Researcher: The surface this minibinder covers, on a bacterial protein tyrosine phosphatase, is a patch of helices and loops where aromatic side chains lie among acidic ones.

The target sequence is: MSEATYKILFVCMGNICRSPTAEAVFFKRLTEQNLLHKVQVDSAGTHNFHPDSPPDERSQKHALKRGYELAHLRARPVVDSDFDSFDLLLTMDWDNRALLEERCPAQHQHKIRGLAEFLQTTQAAVIPDPYYGGDQGFENVLDLIEEASEGLVKFVMHQVQR

The starting binder is: QFDKPAFLRDFRAEAAKVGGELDGLHVSEIKRSLLRKAGISVLEAYRDPDYEPFLQEIRERFRI

This is the structural model for those sequences.
Amino acid sequence: MSEATYKILFVCMGNICRSPTAEAVFFKRLTEQNLLHKVQVDSAGTHNFHPDSPPDERSQKHALKRGYELAHLRARPVVDSDFDSFDLLLTMDWDNRALLEERCPAQHQHKIRGLAEFLQTTQAAVIPDPYYGGDQGFENVLDLIEEASEGLVKFVMHQVQR
Amino acid sequence: QFDKPAFLRDFRAEAAKVGGELDGLHVSEIKRSLLRKAGISVLEAYRDPDYEPFLQEIRERFRI
């Protein structure tokens, strides 16, 4: 019986495209690995642009085609208690990371990493804004998030077995 | 310190070098490069009232 869980927060700017997609993709990977009792996931935005909004309709459309349900997720900003509550805060790009690092207490700075760090083969430094490149932009972001989620599952399995 | 008209001009020049479809990785790197060249950190940029309008404008102009 586990009384402690490993908690991961996915962070982008508005919490309507990249971070809710990453949350849903990784949640499905955790389900497939029987890890939901050991690992919790959530997502948030660096800005409060879309309080309590569902994900962007295009993100929902593209994710649903791959079997990921996003419609129930709601946008929220990162709050200061998140730095204490979560074990890992995963940013999508350099802007997200810089904005989190600025407000993060020194003792929690080590929790902030880029989701792209978990890519297995693809050479990308960030998970880019899907808005650019039309429909293909949303597909490219999903490809990156899926690959990074595979690497992240391996990492998390090591963390929760310790 | 942030000069929106200059950044828009310079962004367009860099985007034109891509030679067609501008993707989100291109945009991320161009933004990073322009801020570095100007000596402006990401935090300094977000403190400028013109930076978020600049981001909105490049998003609107390059959405396809």
């Amino acid at each position: 019986m586990s009384e402690a869980t490993y908690k991961i927060l996915f962070v982008c700017m508005g919490n309507i495209c990249r971070s809710p997609t990453a949350e849903a993709v990784f949640f499905k990977r955790l389900t497939e690995q029987n890890l939901l009792h050991k690992v919790q996931v959530d997502s948030a935005g660096t800005h409060n642009f879309h309080p309590d909004s569902p994900p962007d309709e295009r993100s929902q459309k593209h994710a649903l085609k791959r079997g990921y349900e996003l419609a129930h997720l709601r946008a929220r900003p990162v709050v200061d208690s998140d730095f204490d509550s979560f074990d890992l805060l995963l940013t999508m790009d350099w802007d997200n990371r810089a904005l989190l690092e600025e407000r993060c207490p020194a003792q929690h700075q080590h929790k902030i990493r880029g989701l792209a760090e978990f890519l297995q083969t693809t050479q990308a430094a960030v998970i880019p804004d899907p808005y650019y490149g039309g429909d293909q932009g949303f597909e490219n972001v999903l490809d990156l998030i899926e690959e990074a989620s595979e690497g992240l599952v391996k990492f998390v399995m090591h963390q929760v077995q310790r | 310190q942030f000069d929106k008209p200059a950044f828009l001009r310079d962004f367009r020049a860099e985007a034109a070098k891509v030679g067609g479809e501008l993707d989100g990785l291109h945009v991320s790197e161009i933004k990073r490069s322009l801020l570095r060249k100007a000596g402006i950190s990401v935090l300094e940029a977000y403190r400028d009232p013109d930076y978020e309008p600049f981001l909105q404008e490049i998003r609107e102009r390059f959405r396809i």

How do they meet?

Modeller: The structures and binding outcomes here are all computed, so they are informed guesses rather than measurements. The binder's second helix reaches target W94, D95 and Y132, its third lies against target D95, A98, L99 and E102, and its fourth meets target D129, Y131 and Y132. Each step mutates the running best, initially the starting binder.

Researcher: Does I64P reduce binding?

Modeller: No, predicted binding rises greatly, and this becomes the running best. At the binder's tail, I64 only grazes target G133 and G134, whereas proline rests against Y131 and G134. Binder R47 gains a salt bridge to target E102, binder I58 meets target Y132, and binder R59 gains a backbone hydrogen bond with target Y131, although binder R63 loses its packing there. Proline's rigidity may help settle the tail.

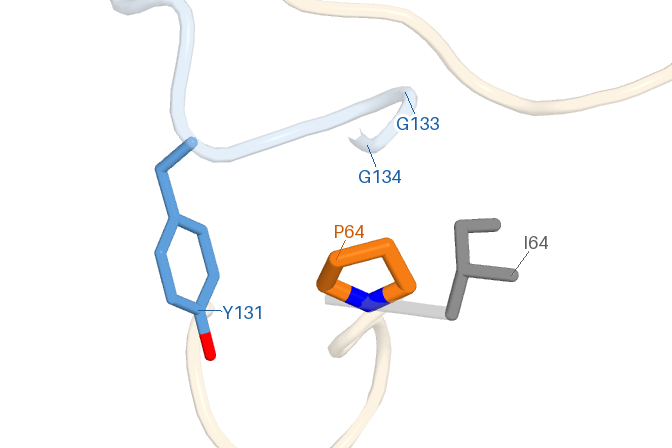
I64P beside target Y131, G133 and G134, with the old side chain gray, the new one orange and target residues blue. The close-ups each come from a single predicted structure, whose polar contacts are dashed; the text counts only contacts that most of the models share.

Researcher: Should we expect V42I to improve the binder?

Modeller: No, expect a large decline. In the third helix, V42 sits against target D95 and A98. Isoleucine keeps both and reaches W94, but binder I58 leaves target Y132. The extra bulk may shift how the binder sits.

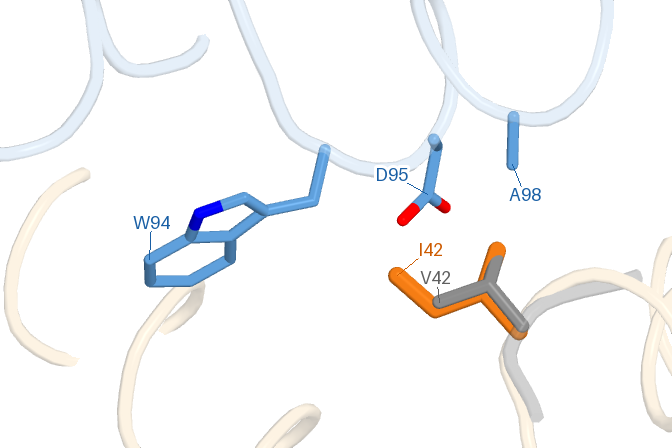
V42I with target W94, D95 and A98.

Researcher: Would leaving out L25A mean missing a better binder?

Modeller: No, it is predicted to bind about the same, so L25 stays. Leucine and alanine both touch target P128 from the second helix, which suggests that the longer side chain adds little.

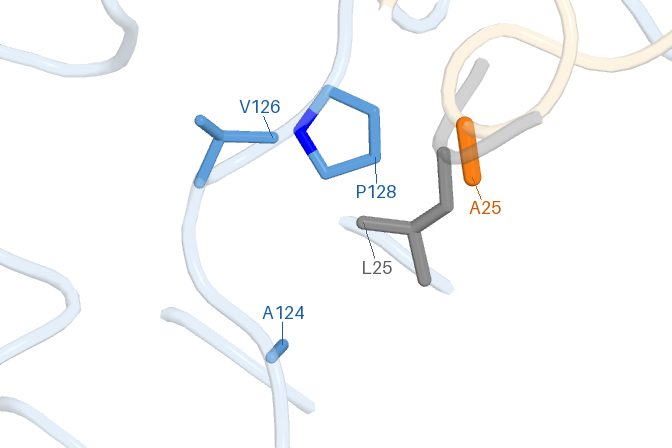
L25A with target A124, V126 and P128.

Researcher: Does R63F impair binding?

Modeller: Yes, modelled binding is badly impaired. R63, in the binder's tail, only brushes target Y131. Phenylalanine lies against target Y132 and G133, but binder F62 loses its hold on Y132, and the binder's R47 salt bridge and R59 backbone hydrogen bond disappear. The new ring may compete with its neighbour for the same tyrosine.

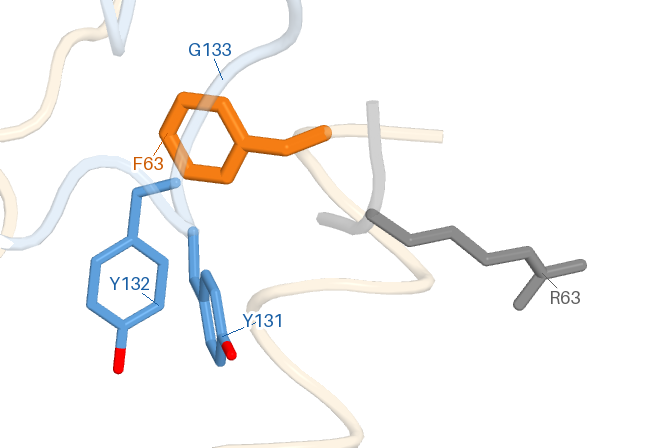
R63F with target Y131, Y132 and G133.

Researcher: Up, down or flat: binding after K31R with R63K?

Modeller: Far down, in the prediction. Beforehand, K31 in the second helix forms a salt bridge with target D95, and binder R63 skims target Y131. Both mutations preserve charge, yet the variant cannot be placed reliably on the target. This step alone cannot separate their effects.

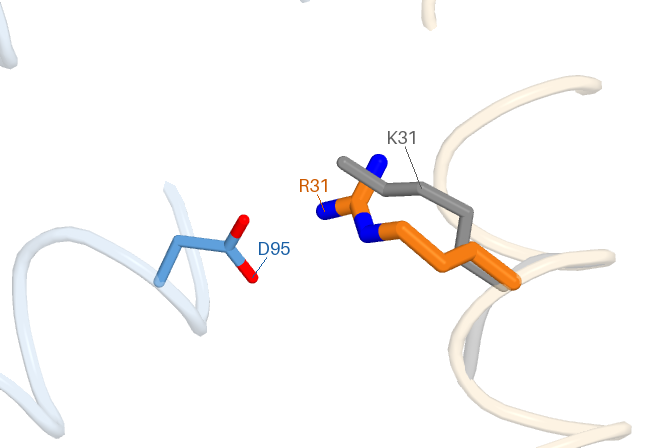
K31R with target D95, the variant laid onto the earlier design's pose.

Researcher: How does K31R alone fare against the running best?

Modeller: It is predicted to fare far worse. Again no dependable arrangement emerges, so this mutation is enough to do the damage. The pairing with target D95 may need lysine's reach and compact tip as well as its charge.

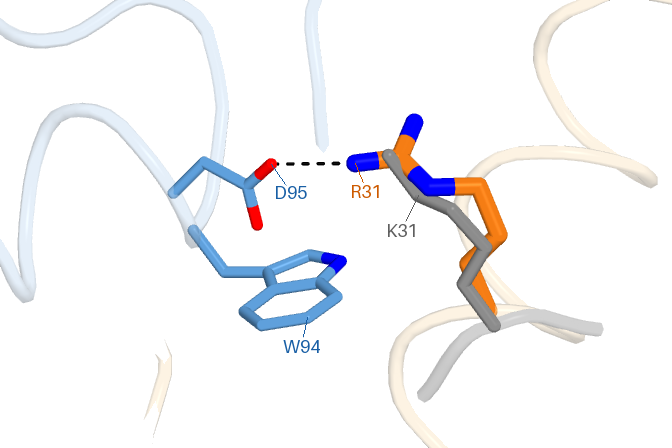
K31R with target W94 and D95.

Researcher: Does L43V with R59Y reduce binding?

Modeller: Yes, computed binding drops sharply. In the third helix, valine keeps leucine's contact with target E102. In the fourth, tyrosine lies against target Y131 and Y132 but lacks arginine's salt bridge to D129 and backbone hydrogen bond with Y131. Losing those polar links is a plausible cause, though the mutations come together.

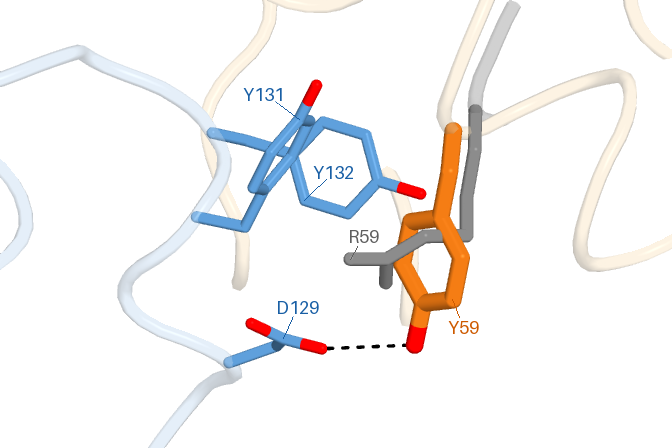
R59Y with target D129, Y131 and Y132.

Researcher: If we introduce R32Y and Y46N, should the binder improve?

Modeller: No, expect a steep decline. In the running best, R32 leans on target W94 from the second helix, while Y46, in the third, nestles against target M13, D95 and L99 and hydrogen bonds to D95. The variant's placement is uncertain. Asparagine seems too small to fill that space, but either mutation could be responsible.

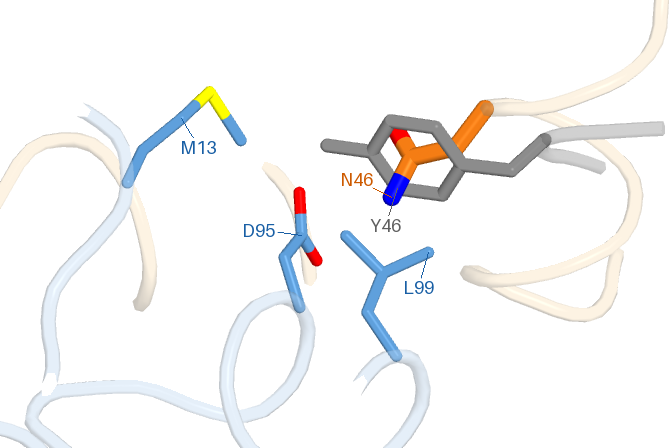
Y46N with target M13, D95 and L99, the variant laid onto the earlier design's pose.

Researcher: Would skipping S28M with Y46R mean missing a better binder?

Modeller: No, predicted binding is much weaker. Binder S28 touches target W94 from the second helix, and methionine may crowd it. Arginine removes the Y46 ring and brings charge toward nonpolar target M13 and L99. With no trustworthy position for the variant, both explanations remain guesses.

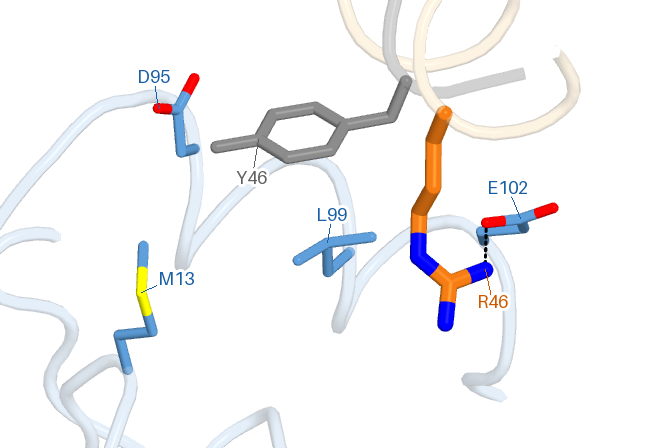
Y46R with target M13, D95, L99 and E102.

Researcher: Does G24D impair binding?

Modeller: Yes, severely, by the prediction. G24, in the second helix, lies just within reach of target P128, D129 and Y132, and the variant finds no convincing fit. Aspartate adds bulk and negative charge near target D129, so crowding or repulsion is plausible.

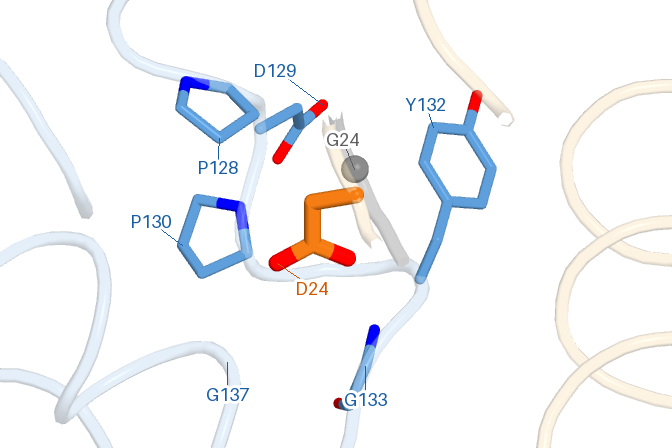
G24D with target residues including P128, D129 and Y132.

Researcher: Is binding up, down or flat after R59L?

Modeller: Modelled binding is far down. Leucine cannot reproduce arginine's salt bridge with target D129, and the binder's position becomes unclear. This single mutation supports the suspicion that replacing R59 also hurts the variant with R59Y.

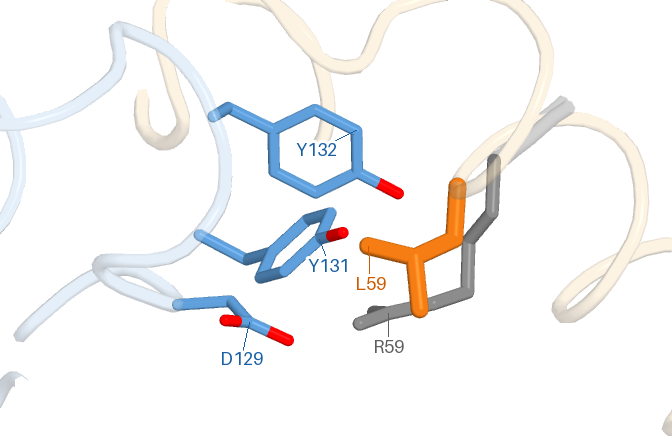
R59L with target D129, Y131 and Y132.

Researcher: How does R59M compare with the running best?

Modeller: It is expected to fare far worse, again without a reliable placement. Methionine is long and flexible like arginine, but neutral. Taken with tyrosine and leucine, it suggests that nonpolar contact cannot replace a positive charge facing target D129.

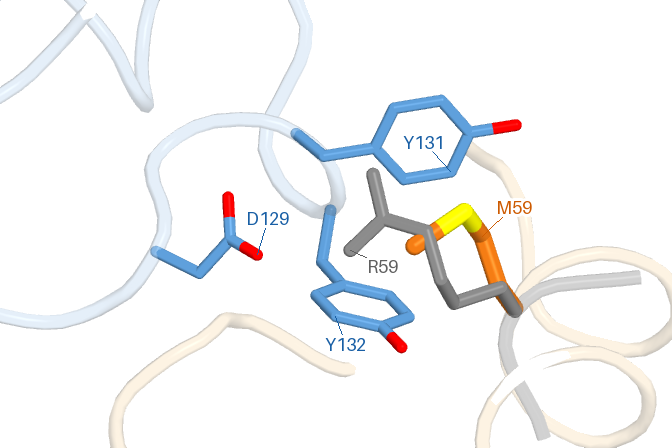
R59M with target D129, Y131 and Y132.

Researcher: Do V42P and Y46F together reduce binding?

Modeller: Yes, predicted binding falls a long way. Proline gives up valine's packing against target D95 and A98, merely grazing W94 and A98. Phenylalanine still meets target D95 and L99 but loses M13 and the hydrogen bond to D95. The missing hydroxyl, proline's effect on the third helix, or both could matter.

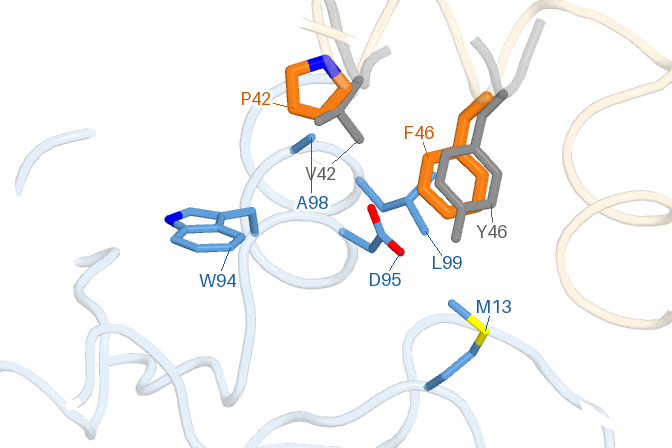
Y46F and V42P with target M13, W94, D95, A98 and L99.

Researcher: Should we expect improvement from L43V with E52M?

Modeller: Yes, improvement is expected, and both mutations join the running best. V43 retains the contact with target E102. In the fourth helix, E52 hardly reaches target H47, whereas methionine settles against target M13 and F49, suitable nonpolar partners. Binder Y46 also gains target H47, though binder I58 and P64 lose some packing on the target's tyrosines. The new contacts point toward methionine, but neither mutation appears alone.

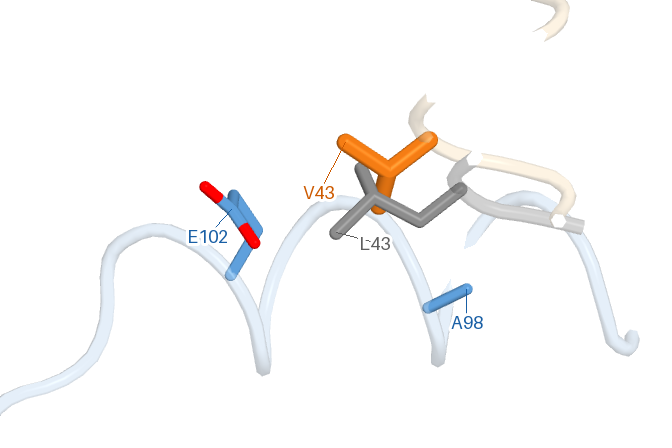
L43V with target A98 and E102.

Researcher: Would passing over F62Y mean missing a better binder?

Modeller: Yes, it is predicted to bind better and becomes the running best. Both rings lie against target Y132 from the fourth helix, and the added hydroxyl shows no hydrogen bond to the target. Binder I58 regains target Y132, binder P64 regains target Y131, and binder R59's backbone hydrogen bond moves from target Y132 back to Y131, while packing on target P128 and G133 is lost. The benefit may come indirectly from this resettling.

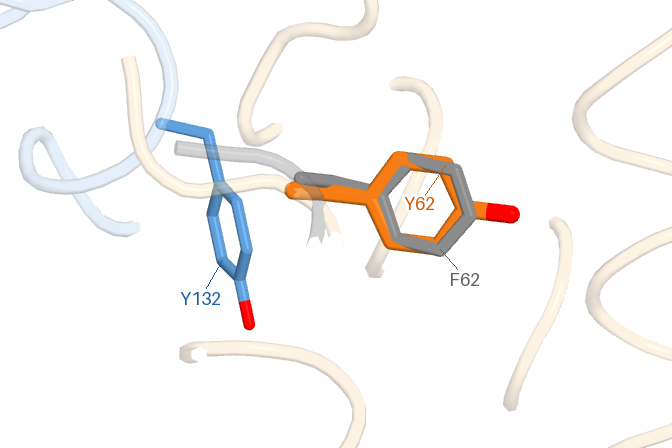
F62Y with target Y132.

Researcher: Does L22A impair binding?

Modeller: Yes, computed binding suffers greatly. L22, in a binder loop, scarcely touches target Y132, and alanine makes no consistent target contact. However, the links that binder I58, R59 and P64 have just regained disappear. Leucine may support the binder's own shape behind the interface.

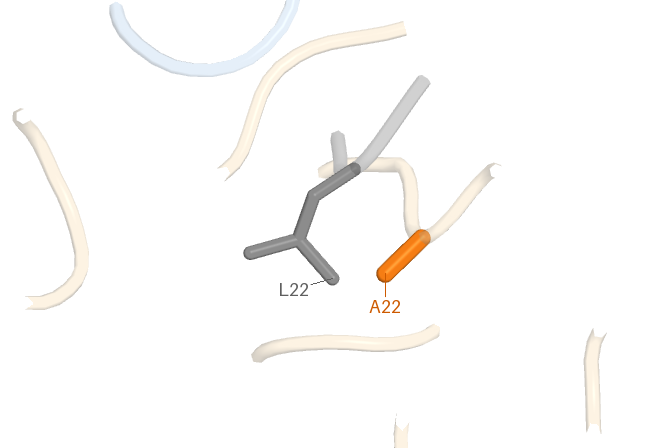
L22A, with no target residue close enough to be drawn.

Researcher: Up, down or flat after E29Y?

Modeller: About flat in the prediction, so E29 stays. This second-helix glutamate already rests on target W94. Tyrosine keeps that contact, reaches target A125 and hydrogen bonds to its backbone, but binder S28 loses target W94. The gains and losses may cancel.

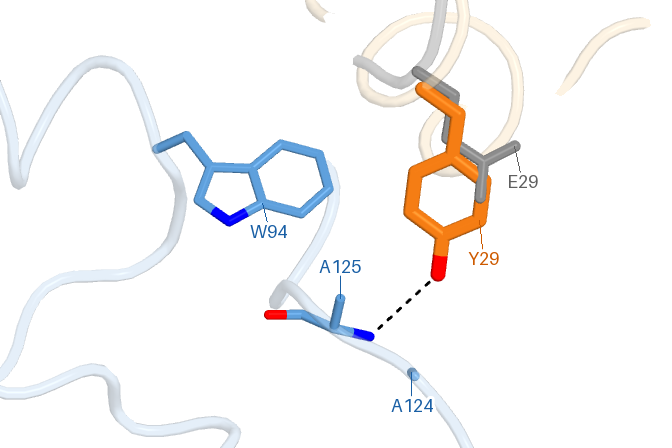
E29Y with target W94, A124 and A125.

Researcher: Which design is best overall?

Modeller: The one carrying I64P, L43V, E52M and F62Y. It is predicted to bind far better than the start, with a confidently modelled interface.

Its sequence is: QFDKPAFLRDFRAEAAKVGGELDGLHVSEIKRSLLRKAGISVVEAYRDPDYMPFLQEIRERYRP

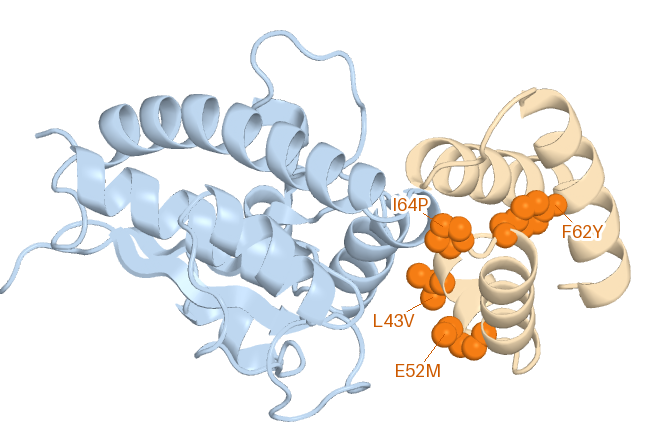
The whole final complex, with the target pale blue, the binder pale orange and side chains that differ from the start as orange spheres.

Researcher: What does this target want from a binder?

Modeller: The predictions favor positive side chains facing its acidic ones: binder K31 at target D95, binder R59 at target D129 and binder R47 at target E102. They also favor binder Y46, whose ring meets target M13, H47 and L99 while it hydrogen bonds to D95, and a compact V42 nearby. Binder M52, alongside V43, offers target F49 a nonpolar partner. Around target Y131 and Y132, they favor close packing by binder V27, I58, Y62 and P64, with binder L22 apparently providing support.

They argue against neutral replacements for binder R59, arginine at position 31, aspartate at 24, isoleucine at 42, phenylalanine at 63 and alanine at 22. Binder positions 25 and 29 look more tolerant. An added contact seems worthwhile only when the rest of the interface can accommodate it.